The target was phosphoribosyl-ATP pyrophosphatase from Bacillus cereus.

Target sequence: MENTFKLLFETIEERKRNPLPESYTNYLFSKGEDKILKKIGEECTEVIIASKNNDKEELVKEMVDVLYHCFVLLAEKNIPLEDIMEEVTERNGKLSRVGDRREIDTL

Starting antibody Fv, with its heavy (H:) and light (L:) chains each numbered sequentially: VH: QITLKESGPTLVKPTQTLTLTCTFSGFSLSTEGEVVSWIRQPPGKALEWLASIFWDDSKRNNPSLKSRLTVTKDTSKNQVVLTMTNMDPVDTATYYCARRKMSELVPFSKVVWGQGTLVTVSS VL: DIQMTQSPSSLSTSVGDRVTITCRASQGNPLDFAWYQQKPGKAPKLLIYAASSLASGVASRFSGSGSGTDFTFTISSLQPEDVATYFCQQAGRGGQTFGQGTKLEIK

A model of the two together, with the target as the first chain:
Amino acid sequence: MENTFKLLFETIEERKRNPLPESYTNYLFSKGEDKILKKIGEECTEVIIASKNNDKEELVKEMVDVLYHCFVLLAEKNIPLEDIMEEVTERNGKLSRVGDRREIDTL
Amino acid sequence: QITLKESGPTLVKPTQTLTLTCTFSGFSLSTEGEVVSWIRQPPGKALEWLASIFWDDSKRNNPSLKSRLTVTKDTSKNQVVLTMTNMDPVDTATYYCARRKMSELVPFSKVVWGQGTLVTVSS
Amino acid sequence: DIQMTQSPSSLSTSVGDRVTITCRASQGNPLDFAWYQQKPGKAPKLLIYAASSLASGVASRFSGSGSGTDFTFTISSLQPEDVATYFCQQAGRGGQTFGQGTKLEIK
């Protein structure tokens, strides 16, 4: 799982360093942050529609599109994926301590 | 539900200009990420990409054909037109148009091909 | 200028046999990589996209693998209806490039 997301992000950053004329990622970089933000909103709407339709296969595809555009935004803003992973790791530490107390209380 | 169909002359003489039209349905070439390409296949030989036109009106031509190729679109008619100048017997081929999404937009790019049209170049 | 070298150029084997066809790209990491089946007088039919994903309605005996510069297409158990020419394709690195094809026949 982590390696798959790292590979996706590395591909996006490679397009920034070495643009390709037929890359949609490079199209997004050429349009800039506001376009990328608009795409994130649009794909989030598609996630909602797919969920409400109970279409598991479409929901997975639309979720991937949201994550992809979010990673394009990180690259546009020069935010390394490691910053996101560090935040998740920090929250997992806090959640583990809270989760242990919750499990004890409810058992 | 996406379909494409090539139309135009089936016989041209050397030095003439070929004009082919791709008429399609099930998508609009004004929709972000849509790409229509022209590909040809000489009898018994490999497929050769000729040109692509993108939803944003950008264009890419195969550099081996230099400036012989012009590709245009008419979004209101759902058509793409290929013009190829100075035809020669070696240009005898089946000509296809095909639709795809631009790379990396959708993890599952779905290409759709037209049926193709044979163009013979001879005296 | 990316070139695709496809091997073998022709192959004759028996029903039920495993078939392997390879493509090597002169530059790695294409944006899209596909395998097609083409029967005489017909347009190419997409079998595999994204190097390893099976296209809708395509039999599970067909598969693809590979990354970077080396890609492999496999028919796990050849059927009579699989007699055709098979092509690899890359897209996104300055246009599209196709392999020269492999003509597959049954002994």
């Amino acid at each position: 799982m982590e390696n798959t997301f790292k590979l996706l992000f590395e591909t996006i950053e490679e397009r920034k360093r070495n643009p390709l004329p037929e890359s949609y990622t490079n199209y997004l970089f050429s349009k800039g942050e506001d376009k990328i933000l608009k795409k994130i909103g649009e794909e989030c709407t598609e996630v909602i529609i797919a969920s409400k339709n109970n279409d598991k296969e479409e929901l997975v595809k639309e979720m991937v599109d949201v994550l992809y555009h979010c990673f394009v935004l990180l690259a546009e803003k020069n935010i390394p994926l490691e910053d996101i992973m560090e935040e998740v790791t920090e929250r997992n530490g806090k959640l583990s301590r809270v989760g242990d107390r919750r499990e004890i209380d409810t058992l | 539900q996406i379909t494409l169909k090539e139309s135009g002359p089936t016989l041209v003489k050397p030095t003439q200009t070929l004009t082919l039209t791709c008429t399609f349905s099930g998508f609009s070439l004004s929709t972000e990420g849509e790409v229509v390409s022209w590909i040809r296949q000489p009898p018994g030989k490999a497929l050769e990409w000729l040109a692509s036109i993108f939803w944003d009106d950008s264009k890419r031509n195969n550099p081996s054909l230099k400036s012989r190729l012009t590709v245009t679109k008419d979004t209101s008619k759902n058509q793409v037109v290929l013009t190829m100048t100075n035809m020669d017997p070696v240009d005898t081929a089946t000509y296809y148009c095909a639709r795809r999404k631009m790379s990396e937009l959708v993890p599952f790019s779905k290409v759709v091909w037209g049926q193709g049209t044979l163009v013979t170049v001879s005296s | 200028d990316i070139q695709m070298t496809q091997s073998p150029s022709s192959l004759s084997t028996s029903v039920g046999d495993r078939v392997t066809i390879t493509c090597r790209a002169s530059q790695g990491n294409p944006l899209d990589f596909a395998w097609y089946q083409q029967k005489p007088g017909k347009a190419p039919k997409l079998l595999i996209y994204a190097a390893s994903s099976l296209a809708s309605g395509v039999a599970s005996r067909f598969s693809g693998s590979g990354s970077g510069t080396d890609f492999t297409f496999t028919i796990s158990s050849l059927q009579p209806e699989d007699v055709a020419t098979y092509f690899c394709q890359q897209a996104g690195r300055g246009g599209q490039t196709f392999g020269q094809g492999t003509k597959l026949e049954i002994k």

All structures and binding changes described here were computed by a model, and none was measured.

## Mutant 1: L:Q96R

L:Q96R replaced a CDR-L3 glutamine that had no stable contact with the target. As I saw it, this was a non-event for predicted binding. The arginine found no lasting partner either, and the starting sequence remained the best design so far.

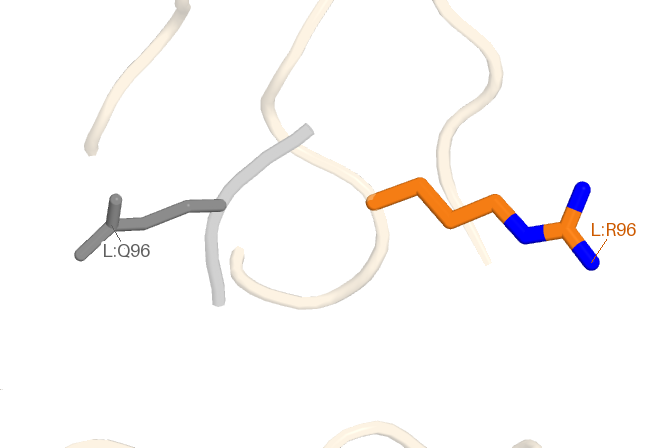
L:Q96R is shown with the old side chain gray and the new one orange, and no target residue (blue in other close-ups) near enough to draw. Here and below, any dashes link polar atoms that lie close in one sampled model; the text follows the consensus of the predictions, so the two can differ.

## Mutant 2: H:E104P

H:E104P removed a CDR-H3 glutamate that formed a salt bridge with target R15 and hydrogen bonds with target S23 and T25. It was worth a look, because it hardly moved predicted binding. Proline rested against target Y24 and Y68, so ring packing may have offset the lost polar bonds. It was not kept.

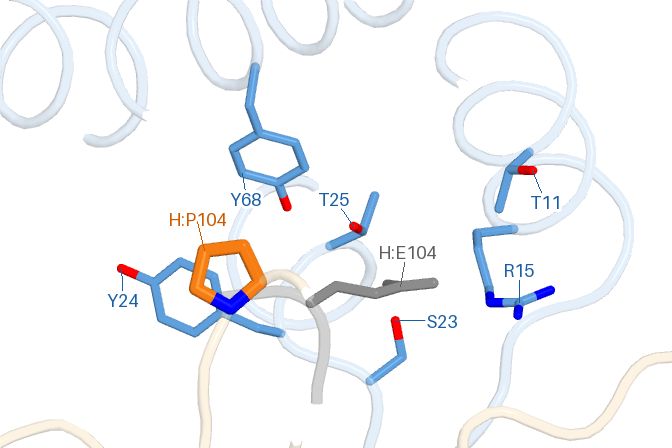
H:E104P is shown with target R15, S23, Y24, T25 and Y68.

## Mutant 3: L:L31Q

L:L31Q changed a CDR-L1 leucine lying against target R15, L20, E22 and S23. The replacement was binding-neutral in the model and was set aside. Glutamine retained much of the packing and bonded to the backbone of target E22, apparently an even trade.

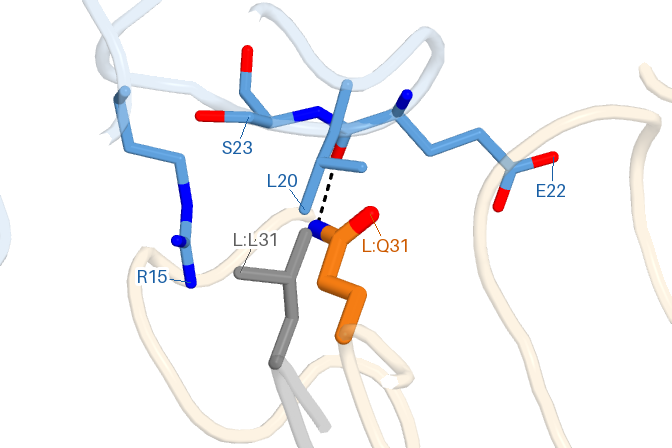
L:L31Q is shown with target R15, L20, E22 and S23.

## Mutant 4: H:W55L, H:E104Q, H:F108Y

H:W55L shrank a CDR-H2 residue touching target Y24 and Y27, H:E104Q neutralized the partner of target R15, and H:F108Y altered a residue without stable contacts. The set was a predicted loss for binding and was dropped. No reliable pose emerged, leaving the cause uncertain.

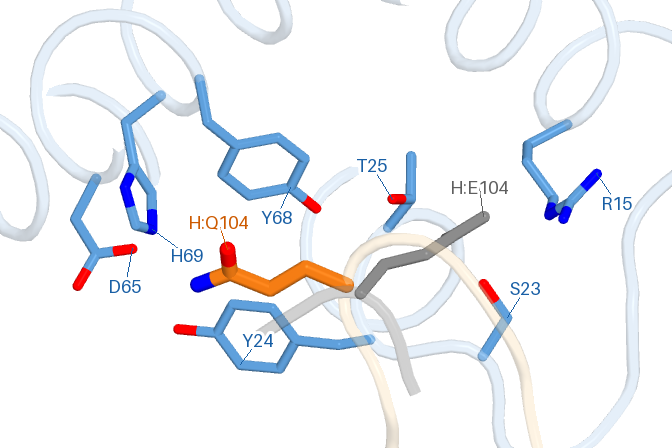
H:E104Q is shown with target R15, S23, Y24, T25 and Y68.

## Mutant 5: H:S103L

H:S103L replaced a CDR-H3 serine whose backbone bonded to that of target Y24. To my eye, predicted binding was about the same. Leucine made no lasting contact, though a new salt bridge from H:R60 to target E22 may have compensated. The serine stayed.

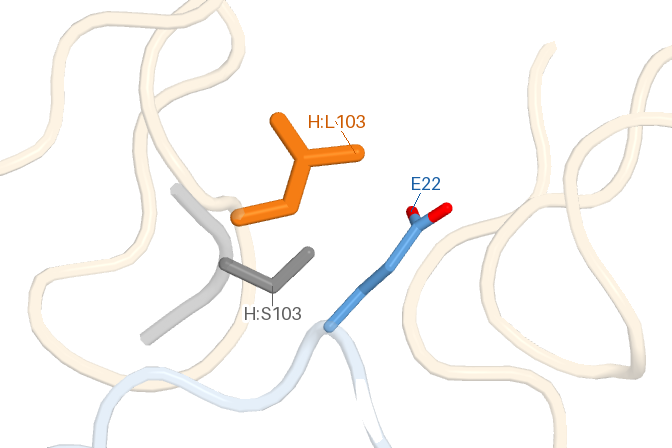
H:S103L is shown with target E22.

## Mutant 6: H:R60A, H:E104P, L:Q96R

H:R60A removed a CDR-H2 arginine that touched target P21 and bonded to its backbone, and came with the earlier H:E104P and L:Q96R. Together they were a loss for computed binding and were discarded. The pose shifted, L:R96 took over the bond to target P21, and H:E32 let go of target Y24 and Y27. No single replacement could be blamed.

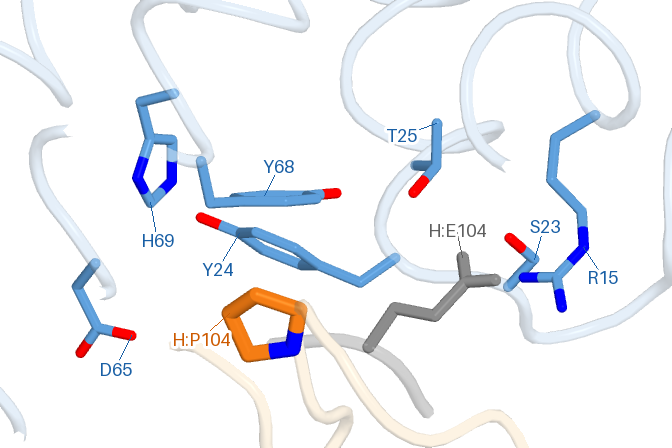
H:E104P is shown with target R15, Y24, D65, Y68 and H69.

## Mutant 7: H:R60A, H:E104P, L:S93 in place of L:R93

H:R60A and H:E104P now came with L:R93S, which shortened a CDR-L3 arginine resting on target L20. As I read it, this was a slight gain for predicted binding, and all three entered the best design so far. Proline again met target Y24 and Y68, while H:S52 and L:Q96 bonded to target E22. Those contacts had also appeared in mutant 2, so they did not explain the gain by themselves.

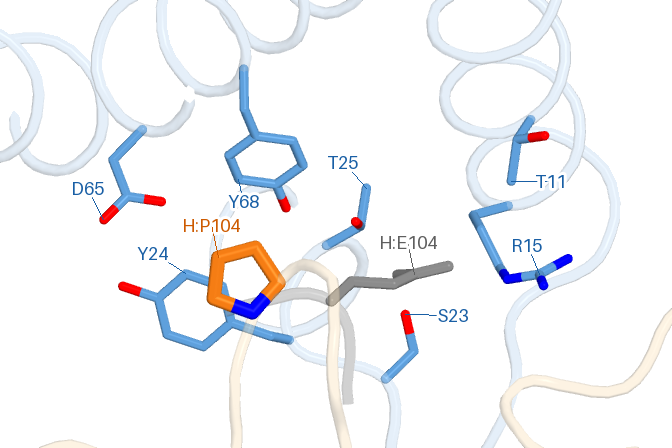
H:E104P is shown with target T11, R15, Y24, D65 and Y68.

## Mutant 8: H:W55V, L:G92S, L:G95M

H:W55V took the tryptophan away from target Y24 and Y27, while L:G92S and L:G95M enlarged CDR-L3 glycines near target P21. The mutant deserved a look, because it severely impaired predicted binding. The model could not place it reliably. Lost aromatic packing or reduced loop flexibility might have been responsible.

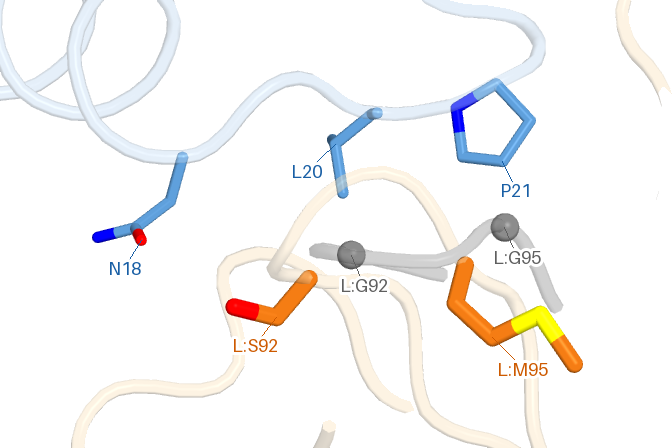
L:G92S and L:G95M are shown with target N18, L20 and P21.

## Mutant 9: H:R100H, H:L105N

In CDR-H3, H:R100H replaced an arginine paired with target E22, and H:L105N a leucine grazing target L8 and V64. The pair was predicted to be binding-neutral and was not kept. Histidine hydrogen-bonded to target E22, suggesting that this particular salt bridge was dispensable.

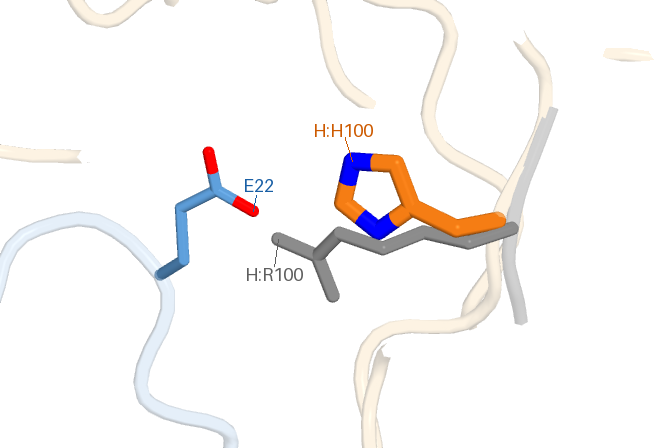
H:R100H is shown with target E22.

## Mutant 10: H:S103T, L:S93R, L:Q96R

H:S103T and L:S93R changed serines that brushed target Y24 and L20, respectively, and L:Q96R changed a glutamine now bonded to target E22. I took the result as a loss for predicted binding. Without a trustworthy pose, contacts offered no explanation.

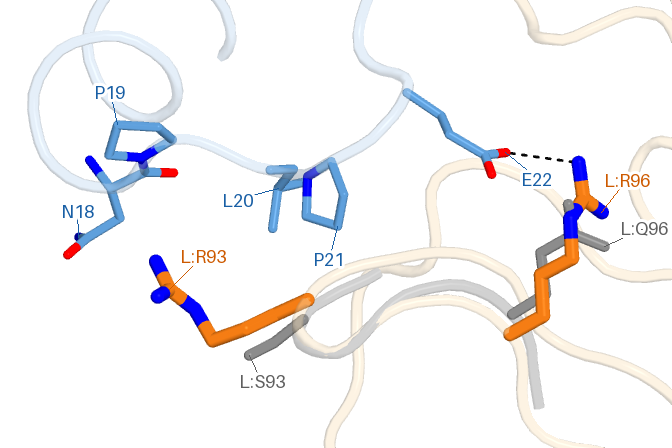
L:S93R and L:Q96R are shown with target N18 through E22.

## Mutant 11: H:D56W, H:R100N, L:G94Y

H:D56W altered a CDR-H2 aspartate near target Y27 and K31, H:R100N removed the arginine paired with target E22, and L:G94Y enlarged a glycine near target P21. The set was binding-neutral in the model and was left behind. Tryptophan settled against target Y27 and tyrosine against target P21, perhaps balancing the bonds lost at target E22.

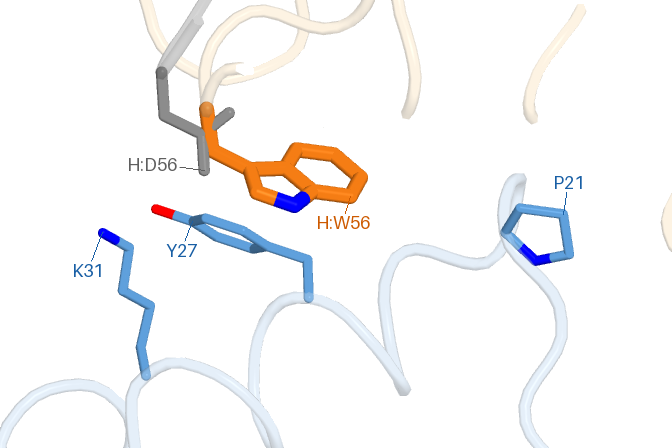
H:D56W is shown with target P21, Y27 and K31.

## Mutant 12: H:W55V, H:P104I, L:G92F

H:W55V and H:P104I replaced rings that between them touched target Y24, Y27 and Y68, and L:G92F added bulk near target L20 and P21. This one merited attention, because it greatly weakened predicted binding. No dependable pose was found. Every mutant lacking H:W55 had fared worse, which suggested a need for its broad ring, although none isolated it.

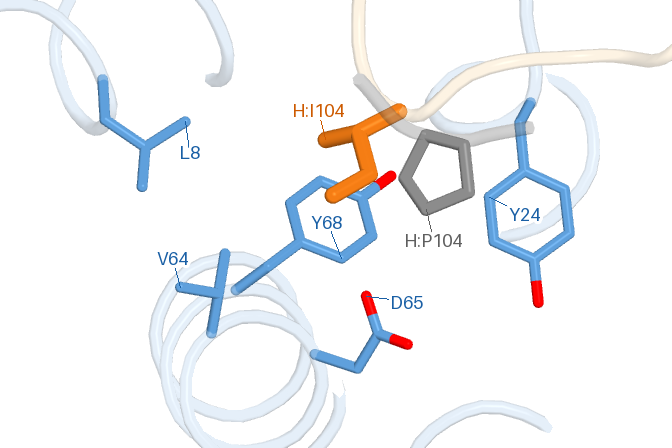
H:P104I is shown with target L8, Y24, V64, D65 and Y68.

## Mutant 13: H:E32F, H:S37H

In CDR-H1, H:E32F removed a glutamate that bonded to target Y27 and formed salt bridges with target K35 and K39. H:S37H enlarged a serine beside target E22. The pair was a loss for modelled binding. Phenylalanine lay against target Y24 and Y27, and histidine against target E22, but H:S52 lost its bond there. The new packing probably failed to repay the lost polar contacts.

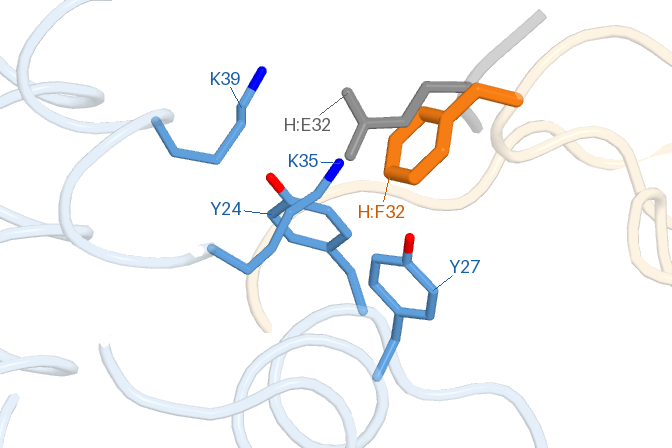
H:E32F is shown with target Y24, Y27, K35 and K39.

## Mutant 14: H:S103T, L:Q96R

H:S103T changed the serine grazing target Y24, and L:Q96R the glutamine bonded to target E22. The way I saw it, the pair was a gain for predicted binding, and it succeeded mutant 7 as the best design so far. Threonine still made only faint contact, whereas arginine formed a salt bridge with target E22, which also gained contacts from H:S37, H:W49 and H:S52. Better enclosure of that carboxylate was a plausible cause, though the replacements were not separated here.

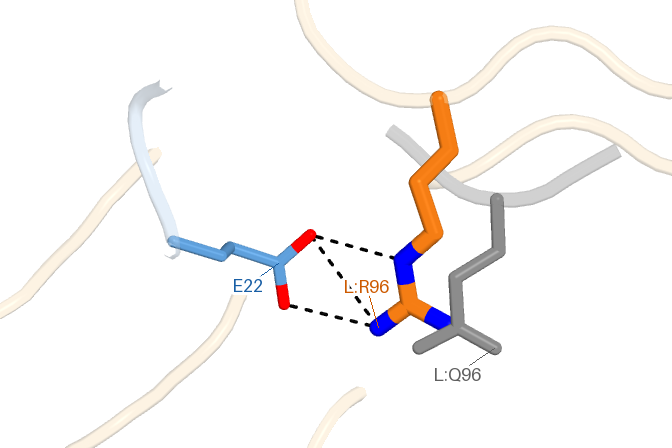
L:Q96R is shown with target E22.

## Mutant 15: H:E32N

H:E32N replaced the glutamate that paired with target K39 while sitting near the like charge of target E42. It was worth a look, because it sharply impaired predicted binding. The shorter, neutral asparagine scarcely reached the lysine. As mutant 13 had hinted, the salt bridge seemed to outweigh any nearby repulsion, and the glutamate stayed.

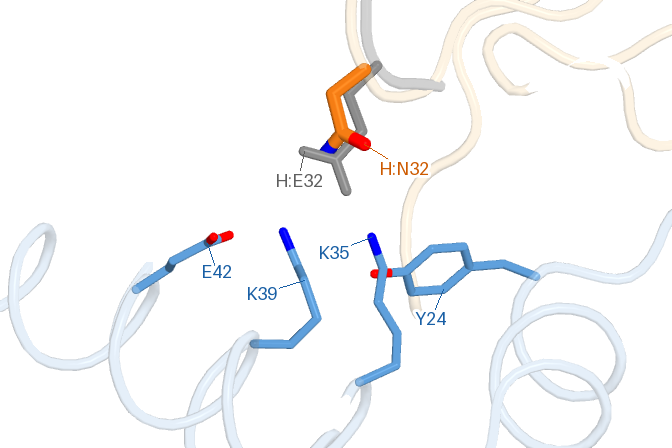
H:E32N is shown with target Y24, K35, K39 and E42.

## Mutant 16: H:R100N

H:R100N removed an arginine that held target E22 through packing, a salt bridge and a bond to its backbone. The replacement was a gain for predicted binding and joined the best design so far. Asparagine had no stable contact, but H:E32 bonded to target Y24, the H:P104 backbone bonded to target T25, and H:P107 met target L20. Unlike in mutant 11, L:R96 already supplied a positive charge, so a second arginine may have crowded the site.

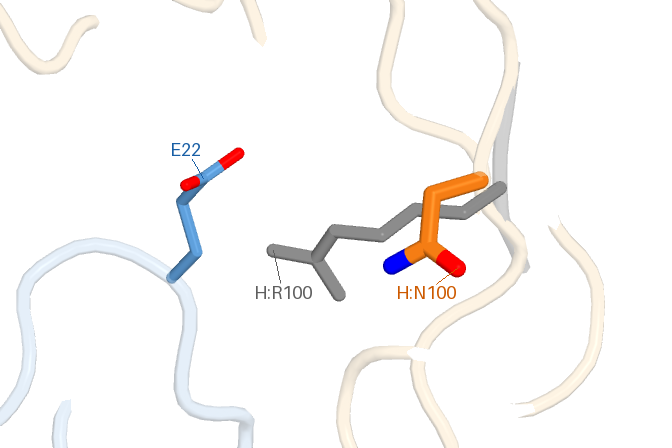
H:R100N is shown with target E22.

## Mutant 17: H:N100T, L:P30K, L:R96Q

H:N100T and L:P30K changed residues without lasting target contacts, while L:R96Q removed the arginine paired with target E22. In my reading, this was a large loss for predicted binding. Glutamine offered only a hydrogen bond, and H:S37 and H:W49 lost their contacts with target E22. Leaving that acid without a charged partner probably contributed, though the other replacements could have too.

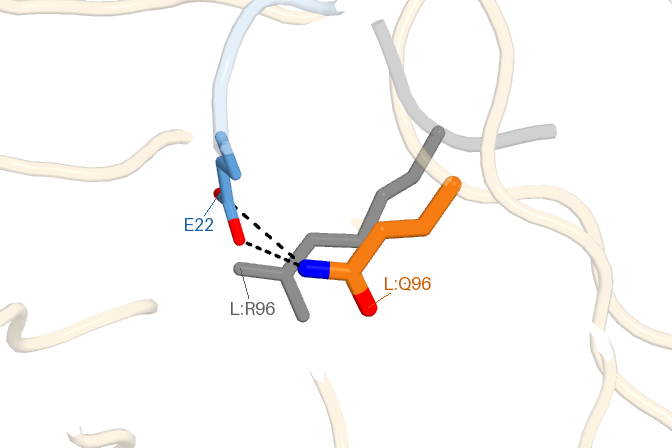
L:R96Q is shown with target E22.

## Mutant 18: L:S93R

L:S93R restored the original arginine in place of a serine skimming target P19 and P21. It was a loss for computed binding and was not kept. The pose shifted, arginine only brushed target N18 and L20, and hydrogen bonds from H:S37 to target E22 and H:D56 to target Y27 disappeared. The long side chain may have disturbed the antibody's seating, consistent with mutant 10, which differed from mutant 14 only by this arginine.

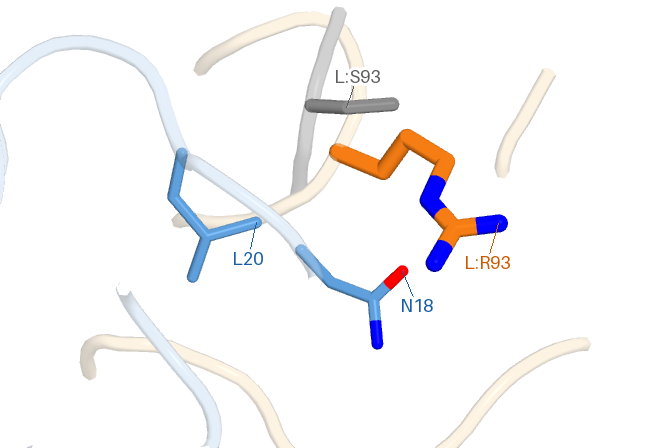
L:S93R is shown with target N18 and L20.

## The resulting design

Mutant 16 was the best overall, carrying H:R60A, H:R100N, H:S103T, H:E104P, L:R93S and L:Q96R. Its predicted binding was far better than that of the start, with moderate confidence in the modelled interface.

Final sequence: VH: QITLKESGPTLVKPTQTLTLTCTFSGFSLSTEGEVVSWIRQPPGKALEWLASIFWDDSKANNPSLKSRLTVTKDTSKNQVVLTMTNMDPVDTATYYCARNKMTPLVPFSKVVWGQGTLVTVSS VL: DIQMTQSPSSLSTSVGDRVTITCRASQGNPLDFAWYQQKPGKAPKLLIYAASSLASGVASRFSGSGSGTDFTFTISSLQPEDVATYFCQQAGSGGRTFGQGTKLEIK

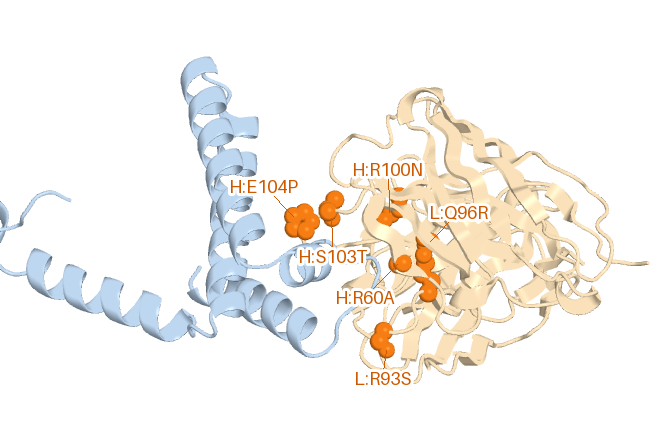
The whole complex is shown with the target pale blue, the binder pale orange and the side chains that differ from the start as orange spheres.

## What the predictions favored

The predictions favored a single positive partner for target E22, best supplied by L:R96, with small hydrogen-bonding side chains at H:S37 and H:S52 and a neutral H:N100. They also favored an acid at H:E32 facing target K39. Rings suited the target's tyrosines, with H:W55 against target Y24 and Y27 and H:P104 against target Y68, although the proline alone was neutral.

The changes to avoid were removing the charge of H:E32, leaving target E22 without L:R96 once H:R100 was gone, and returning the small L:S93 to arginine. Shrinking H:W55 also looked unfavorable, though that evidence came only from combined replacements.